# An antibody Fv against a DUF3846 domain-containing protein

The starting design was an antibody Fv that sat across a short helix and neighbouring strands of a DUF3846 domain-containing protein from Oscillospiraceae. The structures and binding effects described here were all computed, and none was measured.

Target: MAERINVLFIAPKQPPCVRQIVNDLRSKQELVEGRIEIVRPFDNSIVAVCNDEGLINGMPFNRELNDGTFIFGPMFLCKERLGEDGYQLDGLNETELVRYQKRFEKPEVLVNWGGHYMALPMALFSEDLGPDL

Starting design: VH: EVQLVESGGGLIQPGGSLRLSCAASGLTVSNYAISWVRQAPGKGLEWVSVLYIQDFIPYAGSVKGRFTISRDNSKNTLYLQMNSLRAEDTAVYYCARVGKRYSMDVWGQGTTVTVSS VL: DIQMTQSPSSLSASVGDRVTITCRASQSIRSKLNWYQQKPGKAPKLLIYAADTLESGVPSRFSGSGSGTDFTLTISSLQPEDFATYYCQQAYDPYHVTFGPGTKVDIK

Predicted structure:
Amino acid sequence: MAERINVLFIAPKQPPCVRQIVNDLRSKQELVEGRIEIVRPFDNSIVAVCNDEGLINGMPFNRELNDGTFIFGPMFLCKERLGEDGYQLDGLNETELVRYQKRFEKPEVLVNWGGHYMALPMALFSEDLGPDL
Amino acid sequence: EVQLVESGGGLIQPGGSLRLSCAASGLTVSNYAISWVRQAPGKGLEWVSVLYIQDFIPYAGSVKGRFTISRDNSKNTLYLQMNSLRAEDTAVYYCARVGKRYSMDVWGQGTTVTVSS
Amino acid sequence: DIQMTQSPSSLSASVGDRVTITCRASQSIRSKLNWYQQKPGKAPKLLIYAADTLESGVPSRFSGSGSGTDFTLTISSLQPEDFATYYCQQAYDPYHVTFGPGTKVDIK
């Protein structure tokens, strides 16, 4: 019986939320809606797990990561550790969850600025017309 | 019966402009990533650009700022606008559908661009 | 950018020979490598994707192997119709696609 782990789930246009999942491949694939890809954008053991075909499956933009990687489609954060049988994925502790909820709390949009792509906070591009008159 | 057919190639002087077309049949261009790949005479394949479904368009450094990819969904056609053409742009230009594992699984037969003074 | 090299640049072989072509990436691309065949005057044709998976309709004499930086395309028994140039393509970086320079196979 695979144990359950807490991960930080981050979907396009949404703030992050904590999800408890069974620590198996099927549960991870369900979160990212397909085959997984692991990206290592931080200078620690925290990794991002995303869809490995998100661009060609037409998934919407999600976030730019600390290493400049653009993520398309849903992703989650978890921890990578070296075990006896190679690298394994494991859950985040409470301190890690709070830290990365803050890092990703504001949804982003991908902007093409003079041929350069960058992610900016979605709130900067809201069509806020004010209250009804 | 999926097909891609390139057109619009020809002879042009350096500094000139040319627009290539990639007409699709048996597929809807807005549902797929579609790439431009070129091949200079006697040389290998060189990626030019890809239009991903999300309108995210990376370009090769050699063409960035000079070439623009676009799509007309009503004509089921992709375009490559080529400006400030150089002799080094002389090639056969292919369009190709990007399929599983980012492979290019459907290719057109190509259109030839010759840039010569 | 991920640079791709191929070896050899050209070769000549007899019908029935086992032919091996190698492709090397400048960094690990895991198993994200595709192979193409191009005959003179024709568009490229996908042979193998994800390093080792044959595209539908490709003869079983073609096989691919490798991971990380080193990849191999093998033709187990060369046929006259296999005269072509073979290209590898990394699929690891969707922002900057690169092909290998090609390996020309001539049949003697």
């Amino acid at each position: 019986m695979a144990e359950r782990i807490n991960v930080l789930f981050i979907a396009p246009k949404q703030p992050p939320c904590v999800r408890q999942i069974v620590n198996d491949l099927r549960s991870k694939q369900e979160l990212v809606e397909g085959r997984i890809e692991i990206v290592r954008p931080f200078d620690n053991s925290i990794v991002a797990v995303c869809n490995d075909e998100g661009l060609i499956n037409g998934m919407p933009f999600n976030r730019e990561l600390n290493d400049g990687t653009f993520i398309f489609g849903p992703m989650f954060l978890c921890k990578e550790r070296l075990g006896e049988d190679g690298y394994q994925l494991d859950g985040l502790n409470e301190t890690e969850l709070v830290r990365y909820q803050k890092r990703f709390e504001k949804p982003e949009v991908l902007v093409n600025w003079g041929g350069h792509y960058m992610a900016l906070p979605m709130a900067l591009f809201s069509e806020d017309l004010g209250p009804d008159l | 019966e999926v097909q891609l057919v390139e057109s619009g190639g020809g002879l042009i002087q350096p500094g000139g402009s040319l627009r290539l077309s990639c007409a699709a049949s048996g597929l809807t261009v807005s549902n797929y990533a579609i790439s431009w790949v070129r091949q200079a005479p006697g040389k290998g394949l060189e990626w030019v650009s890809v239009l991903y479904i999300q309108d995210f368009i990376p370009y090769a450094g050699s063409v960035k700022g000079r070439f623009t990819i676009s799509r007309d969904n009503s004509k089921n056609t992709l375009y490559l606008q080529m400006n400030s053409l150089r002799a080094e742009d002389t090639a056969v230009y292919y369009c190709a559908r990007v399929g599983k594992r980012y492979s290019m699984d459907v290719w057109g037969q190509g259109t030839t661009v010759t840039v010569s003074s | 950018d991920i640079q791709m090299t191929q070896s050899p640049s050209s070769l000549s072989a007899s019908v029935g020979d086992r032919v091996t072509i190698t492709c090397r990436a400048s960094q690990s691309i895991r198993s994200k490598l595709n192979w193409y065949q191009q005959k003179p005057g024709k568009a490229p044709k996908l042979l193998i994707y994800a390093a080792d998976t044959l595209e539908s309709g490709v003869p079983s004499r073609f096989s691919g192997s490798g991971s990380g930086t080193d990849f191999t395309l093998t033709i187990s028994s060369l046929q006259p119709e296999d005269f072509a140039t073979y290209y590898c393509q990394q699929a690891y970086d969707p922002y900057h696609v690169t092909f290998g320079p090609g390996t020309k196979v001539d049949i003697k």

Numbering runs sequentially along each chain, without an antibody scheme. Binder residues are marked HC (heavy chain) or LC (light chain), and unmarked residues belong to the target.

HC Y52, HC Y102 and LC P94 gathered around the helix at L55 and I56. HC Q54 hydrogen-bonded to the backbone of G54, L55 and M59. On the strands, HC F56 lay against F70, F72 and Y117, the HC I57 backbone bonded to Y117, and LC Y95 met F70. HC R101 formed salt bridges with D52 and E53, though close to the like-charged R35, while LC R30 and LC K32 paired with E37.

## The aromatic patch at F70, F72 and Y117

The first design, HC F56→M/HC Y102→K, lowered predicted affinity. The methionine reached L55 and Y117 but lost F70 and F72, and the lysine kept only I56, giving up E53 and L55. HC I53 picked up N57. Flexible chains probably covered these surfaces less well than flat rings, although either swap could have been responsible. The starting sequence remained the working design.

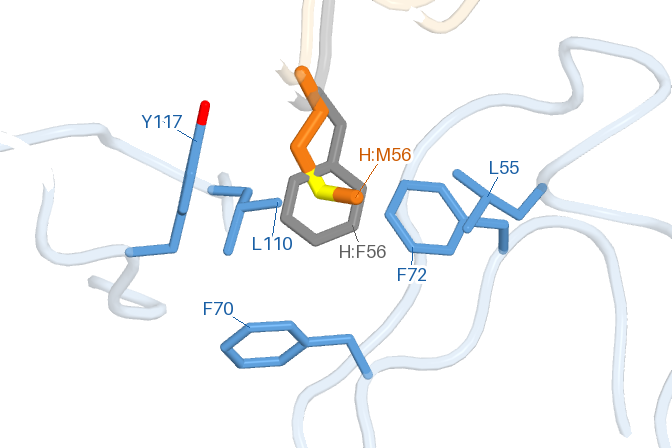
HC F56→M near target L55, F70, F72, L110 and Y117, with the old side chain gray, the new one orange and target residues blue. Dashes in these pictures mark polar contacts in a single prediction; the description keeps to bonds found in a majority of the models.

With HC Q54→L/HC F56→H, the modelled grip loosened greatly, and the Fv could not be placed reliably on the target. Leucine cannot make the glutamine's side-chain hydrogen bonds, and histidine is smaller and more polar than phenylalanine. Both are plausible costs, but there were no trustworthy new contacts to inspect.

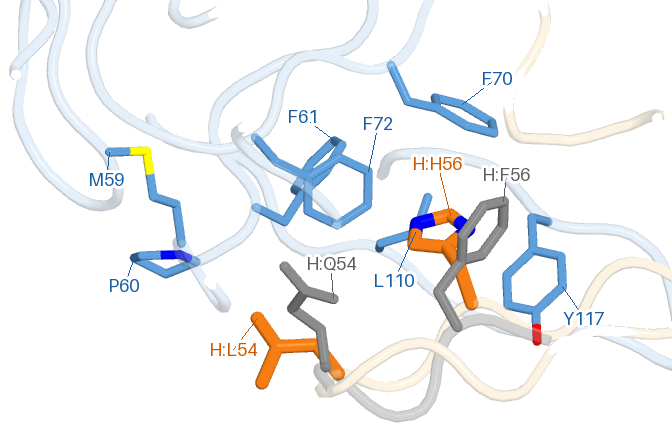
HC Q54→L/HC F56→H laid onto the earlier pose, near target M59, F70, F72 and Y117.

Set against the working design, HC F56→R/LC R30→L was far inferior in predicted binding, again with an uncertain placement. It put a charge where a ring had met aromatic side chains, and it removed one partner of E37. Either change might have unsettled the complex.

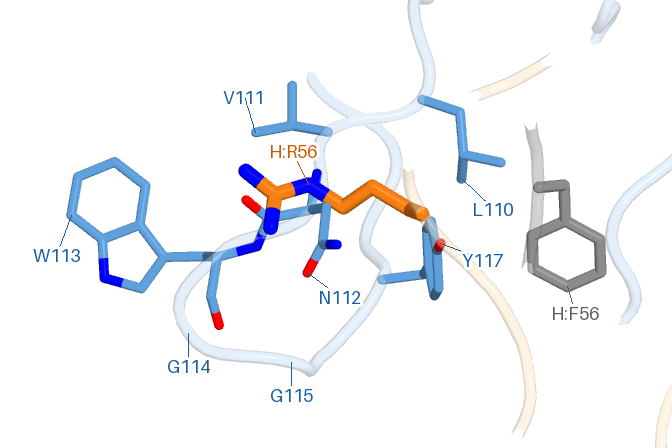
HC F56→R laid onto the earlier pose, beside target L110, N112 and Y117.

HC F56→P/LC P94→N was predicted to associate much less readily, and no dependable binding geometry emerged. Proline lacks the ring's reach and restricts the backbone, while asparagine offers a polar group to the greasy L55. Every replacement of HC F56 had fared badly, which suggested the ring mattered, though it was never changed alone.

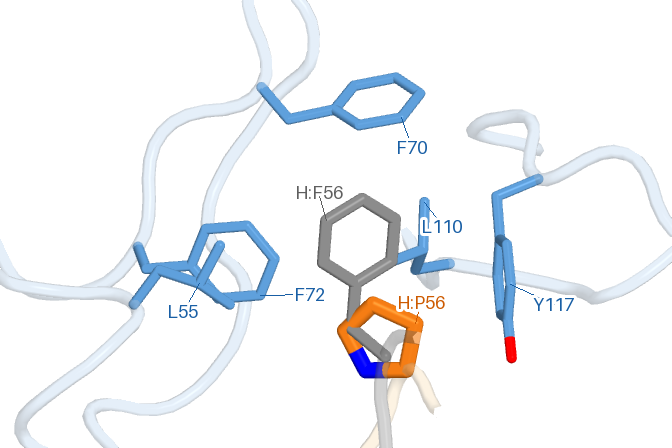
HC F56→P with target L55, F70, F72, L110 and Y117.

## The helix at L55 and I56

LC A91→T/LC P94→T was expected to bind more tightly, and it became the working design. Neither alanine nor threonine at LC 91 made lasting contact with the target, and LC T94 only grazed L55, where the proline had packed. The contacts did not explain the gain. A change in the shape or flexibility of CDR-L3 is one possibility.

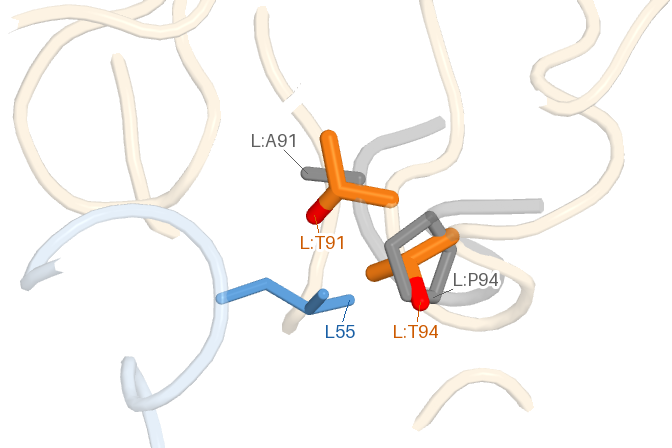
LC A91→T/LC P94→T with target L55.

Against this new working design, HC I57→S/HC Y102→L lost on predicted affinity. The serine kept the backbone bond to Y117 and added another hydrogen bond to it, but the leucine touched only I56, losing E53 and L55. Elsewhere, the HC D55 backbone bonded to Y117, LC R30 paired with D52 and LC T94 reached I56, while HC Q54 lost its bond to G54 and its packing against L55. The added polar contacts apparently did not make up for poorer coverage of the helix.

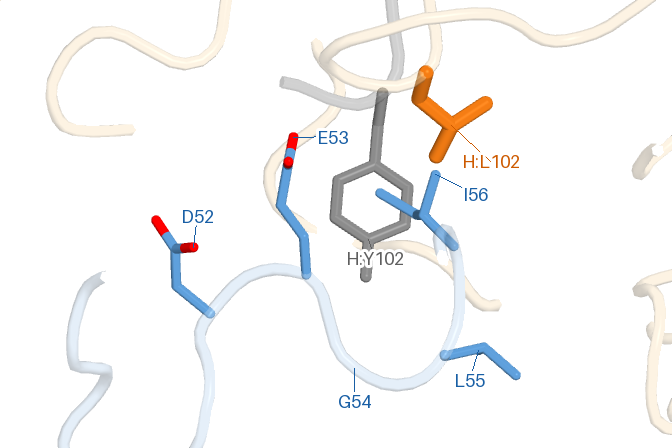
HC Y102→L beside target D52, E53, G54, L55 and I56.

## CDR-H2 along Y117 and the helix

HC I57→M/HC P58→F raised predicted affinity and was carried forward. The methionine preserved the backbone bond to Y117, and the phenylalanine packed against that tyrosine, where proline had made no persistent contact. HC F56 exchanged F70 for L110, LC Y95 gained L55 and HC R101 packed against E53, while HC Q54 let go of G54 and F72. The added ring contact was a likely contributor, though the two swaps were not separated.

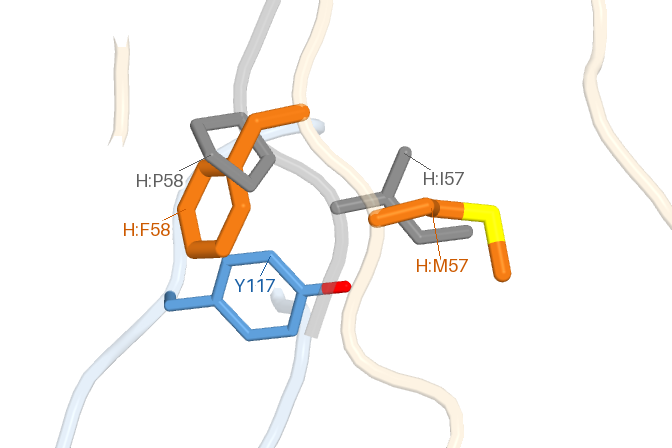
HC I57→M/HC P58→F beside target Y117.

The computed grip of HC Y52→V/HC M57→I was looser than that of the working design. Valine still touched L55 but no longer reached I56, and isoleucine retained the backbone bond to Y117. HC F58 gained L55, HC R101 formed a salt bridge with E53 and LC Y95 bonded to the F70 backbone, yet these were not enough. The tyrosine's span across the helix may have been missed, or the methionine may have mattered in its own right.

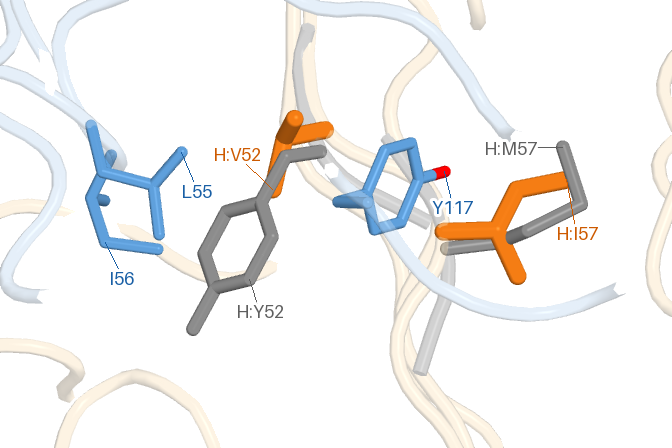
HC Y52→V/HC M57→I with target L55, I56 and Y117.

HC I34→M/HC F58→P was inferior to the working design in predicted binding. HC 34 had no regular target contact before or after, and restoring the proline removed the ring from Y117. Much of the earlier arrangement returned: HC Q54 regained G54 and F72, HC F56 went from L110 back to F70, and LC Y95 left L55. This strengthened the case for HC F58, although an internal effect of HC M34 could not be excluded.

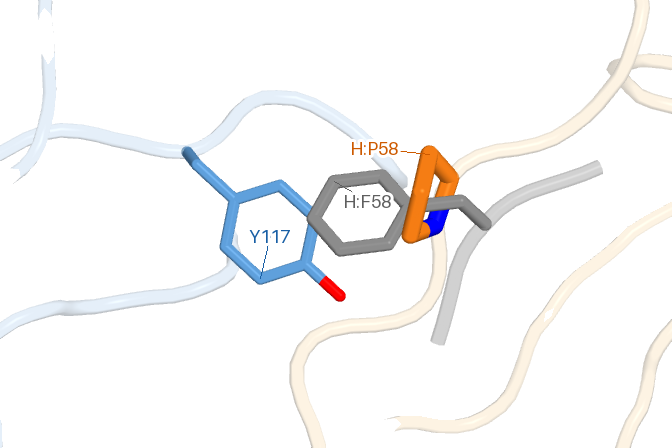
HC F58→P beside target Y117.

HC Y52→R/LC Y95→F was predicted to associate far less readily, with no reliable position on the target. Arginine replaced a ring that had covered L55 and I56, and a charge would be expected to suit that surface poorly. The light-chain swap removed only a hydroxyl from a residue lying against L55 and F70. Arginine seemed the likelier cause, but that was a chemical inference.

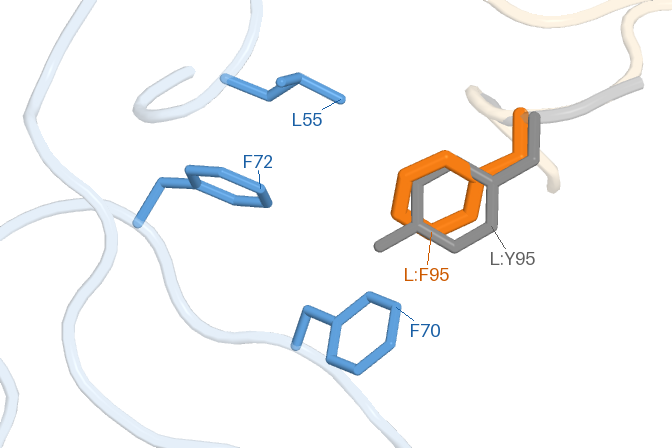
LC Y95→F laid onto the earlier pose, with target L55, F70 and F72.

HC Q54→P/HC M57→W was expected to bind much less tightly. Proline lost the hydrogen bonds to the L55 and M59 backbone and merely brushed G58, while tryptophan kept the backbone bond to Y117. HC Y102 took over packing against E53 from HC R101, and LC R30 and LC Y95 bonded to the backbone of I38 and F70, respectively. Losing the glutamine's anchoring bonds could explain the drop, though the bulky tryptophan may have contributed.

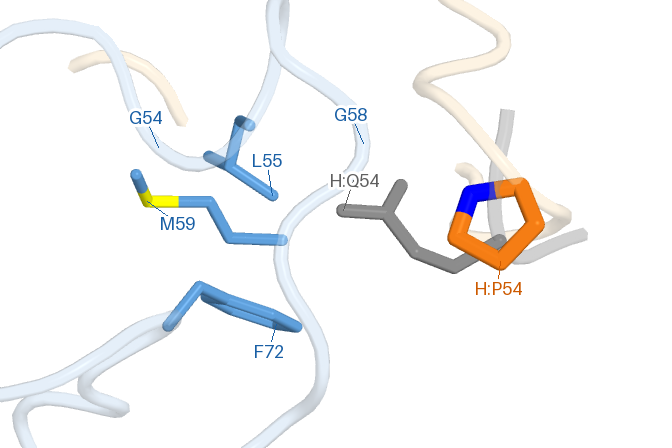
HC Q54→P near target G54, L55, G58, M59 and F72.

## The rim and its neighbouring contacts

Against the working design, HC D55→G/LC E55→Q won on predicted affinity and took its place. HC 55 only skimmed Y117 with either residue, LC 55 stayed out of steady contact, and HC R101 stopped packing against E53. No new contact accounted for the improvement. Both swaps removed a negative charge, which may have helped against an acidic target, and glycine may also have eased the CDR-H2 turn.

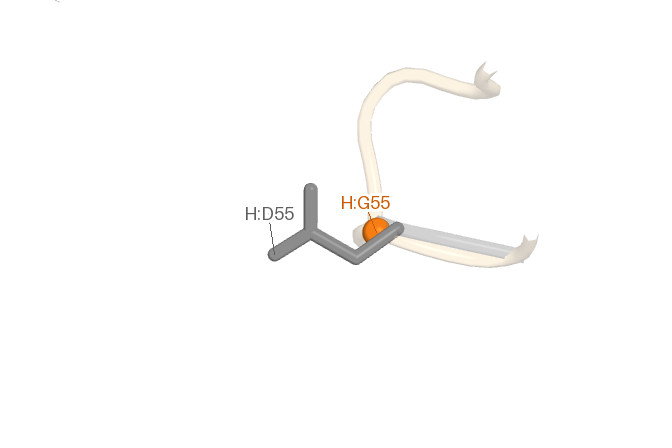
HC D55→G, with no target residue close enough to be drawn.

HC M57→V/HC F58→M lowered predicted affinity. Valine maintained the backbone bond to Y117, but methionine did not reproduce the ring's packing there. HC Q54 gained L55 and F72, and HC F56 gained L55. However, HC I53 lost N57, HC V98 lost I56, and HC Y102 lost the hydrogen bond it had by then formed to the I56 backbone. As with proline, the result was consistent with a preference for a ring at HC 58.

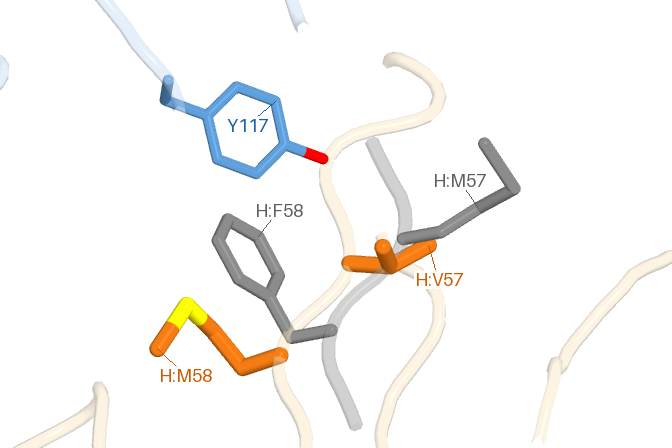
HC M57→V/HC F58→M beside target Y117.

With HC G55→D/HC Y102→F, the predicted grip loosened. The restored aspartate made only glancing contact with Y117. Phenylalanine packed against both L55 and I56 but, lacking the hydroxyl, made no hydrogen bond to the I56 backbone. The lost bond, the returning charge or the loss of glycine's flexibility could each have been the cost.

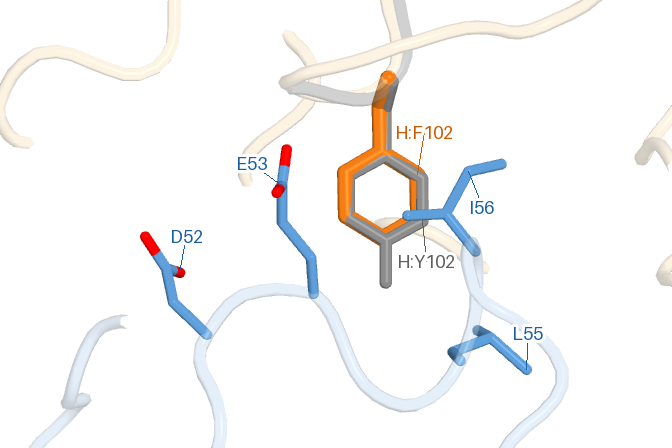
HC Y102→F with target D52, E53, L55 and I56.

## The assembled interface

The best design overall carried HC D55→G/HC I57→M/HC P58→F and LC E55→Q/LC A91→T/LC P94→T. It was predicted to bind far better than the start, with a confidently modelled interface that also included HC K64 against G115.

Final design: VH: EVQLVESGGGLIQPGGSLRLSCAASGLTVSNYAISWVRQAPGKGLEWVSVLYIQGFMFYAGSVKGRFTISRDNSKNTLYLQMNSLRAEDTAVYYCARVGKRYSMDVWGQGTTVTVSS VL: DIQMTQSPSSLSASVGDRVTITCRASQSIRSKLNWYQQKPGKAPKLLIYAADTLQSGVPSRFSGSGSGTDFTLTISSLQPEDFATYYCQQTYDTYHVTFGPGTKVDIK

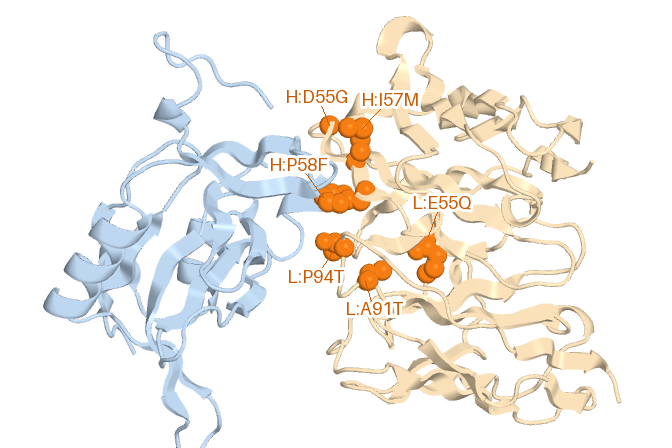
The whole final complex, with the target pale blue, the binder pale orange and side chains that differ from the start as orange spheres.

## What this target wants from a binder

Because swaps came in pairs, the preferences at individual positions are inferences. The predictions favored aromatic cover on two neighbouring surfaces: HC Y52, HC Y102 and LC Y95 around L55, I56 and F70, and HC F56 and HC F58 over F72, L110 and Y117. Between them, they favored glutamine at HC 54, bonding to the backbone of L55 and M59. HC 57 bonded to Y117 through its backbone with every side chain tried, and methionine was the one retained.

At the edges, the favored designs kept basic LC R30 and LC K32 opposite E37, shed the acids at HC 55 and LC 55, and carried threonines at LC 91 and LC 94. The predictions argued against shrinking or charging the interface rings, replacing HC Q54 with a side chain that cannot hydrogen-bond, or giving up helix coverage for extra polar contacts.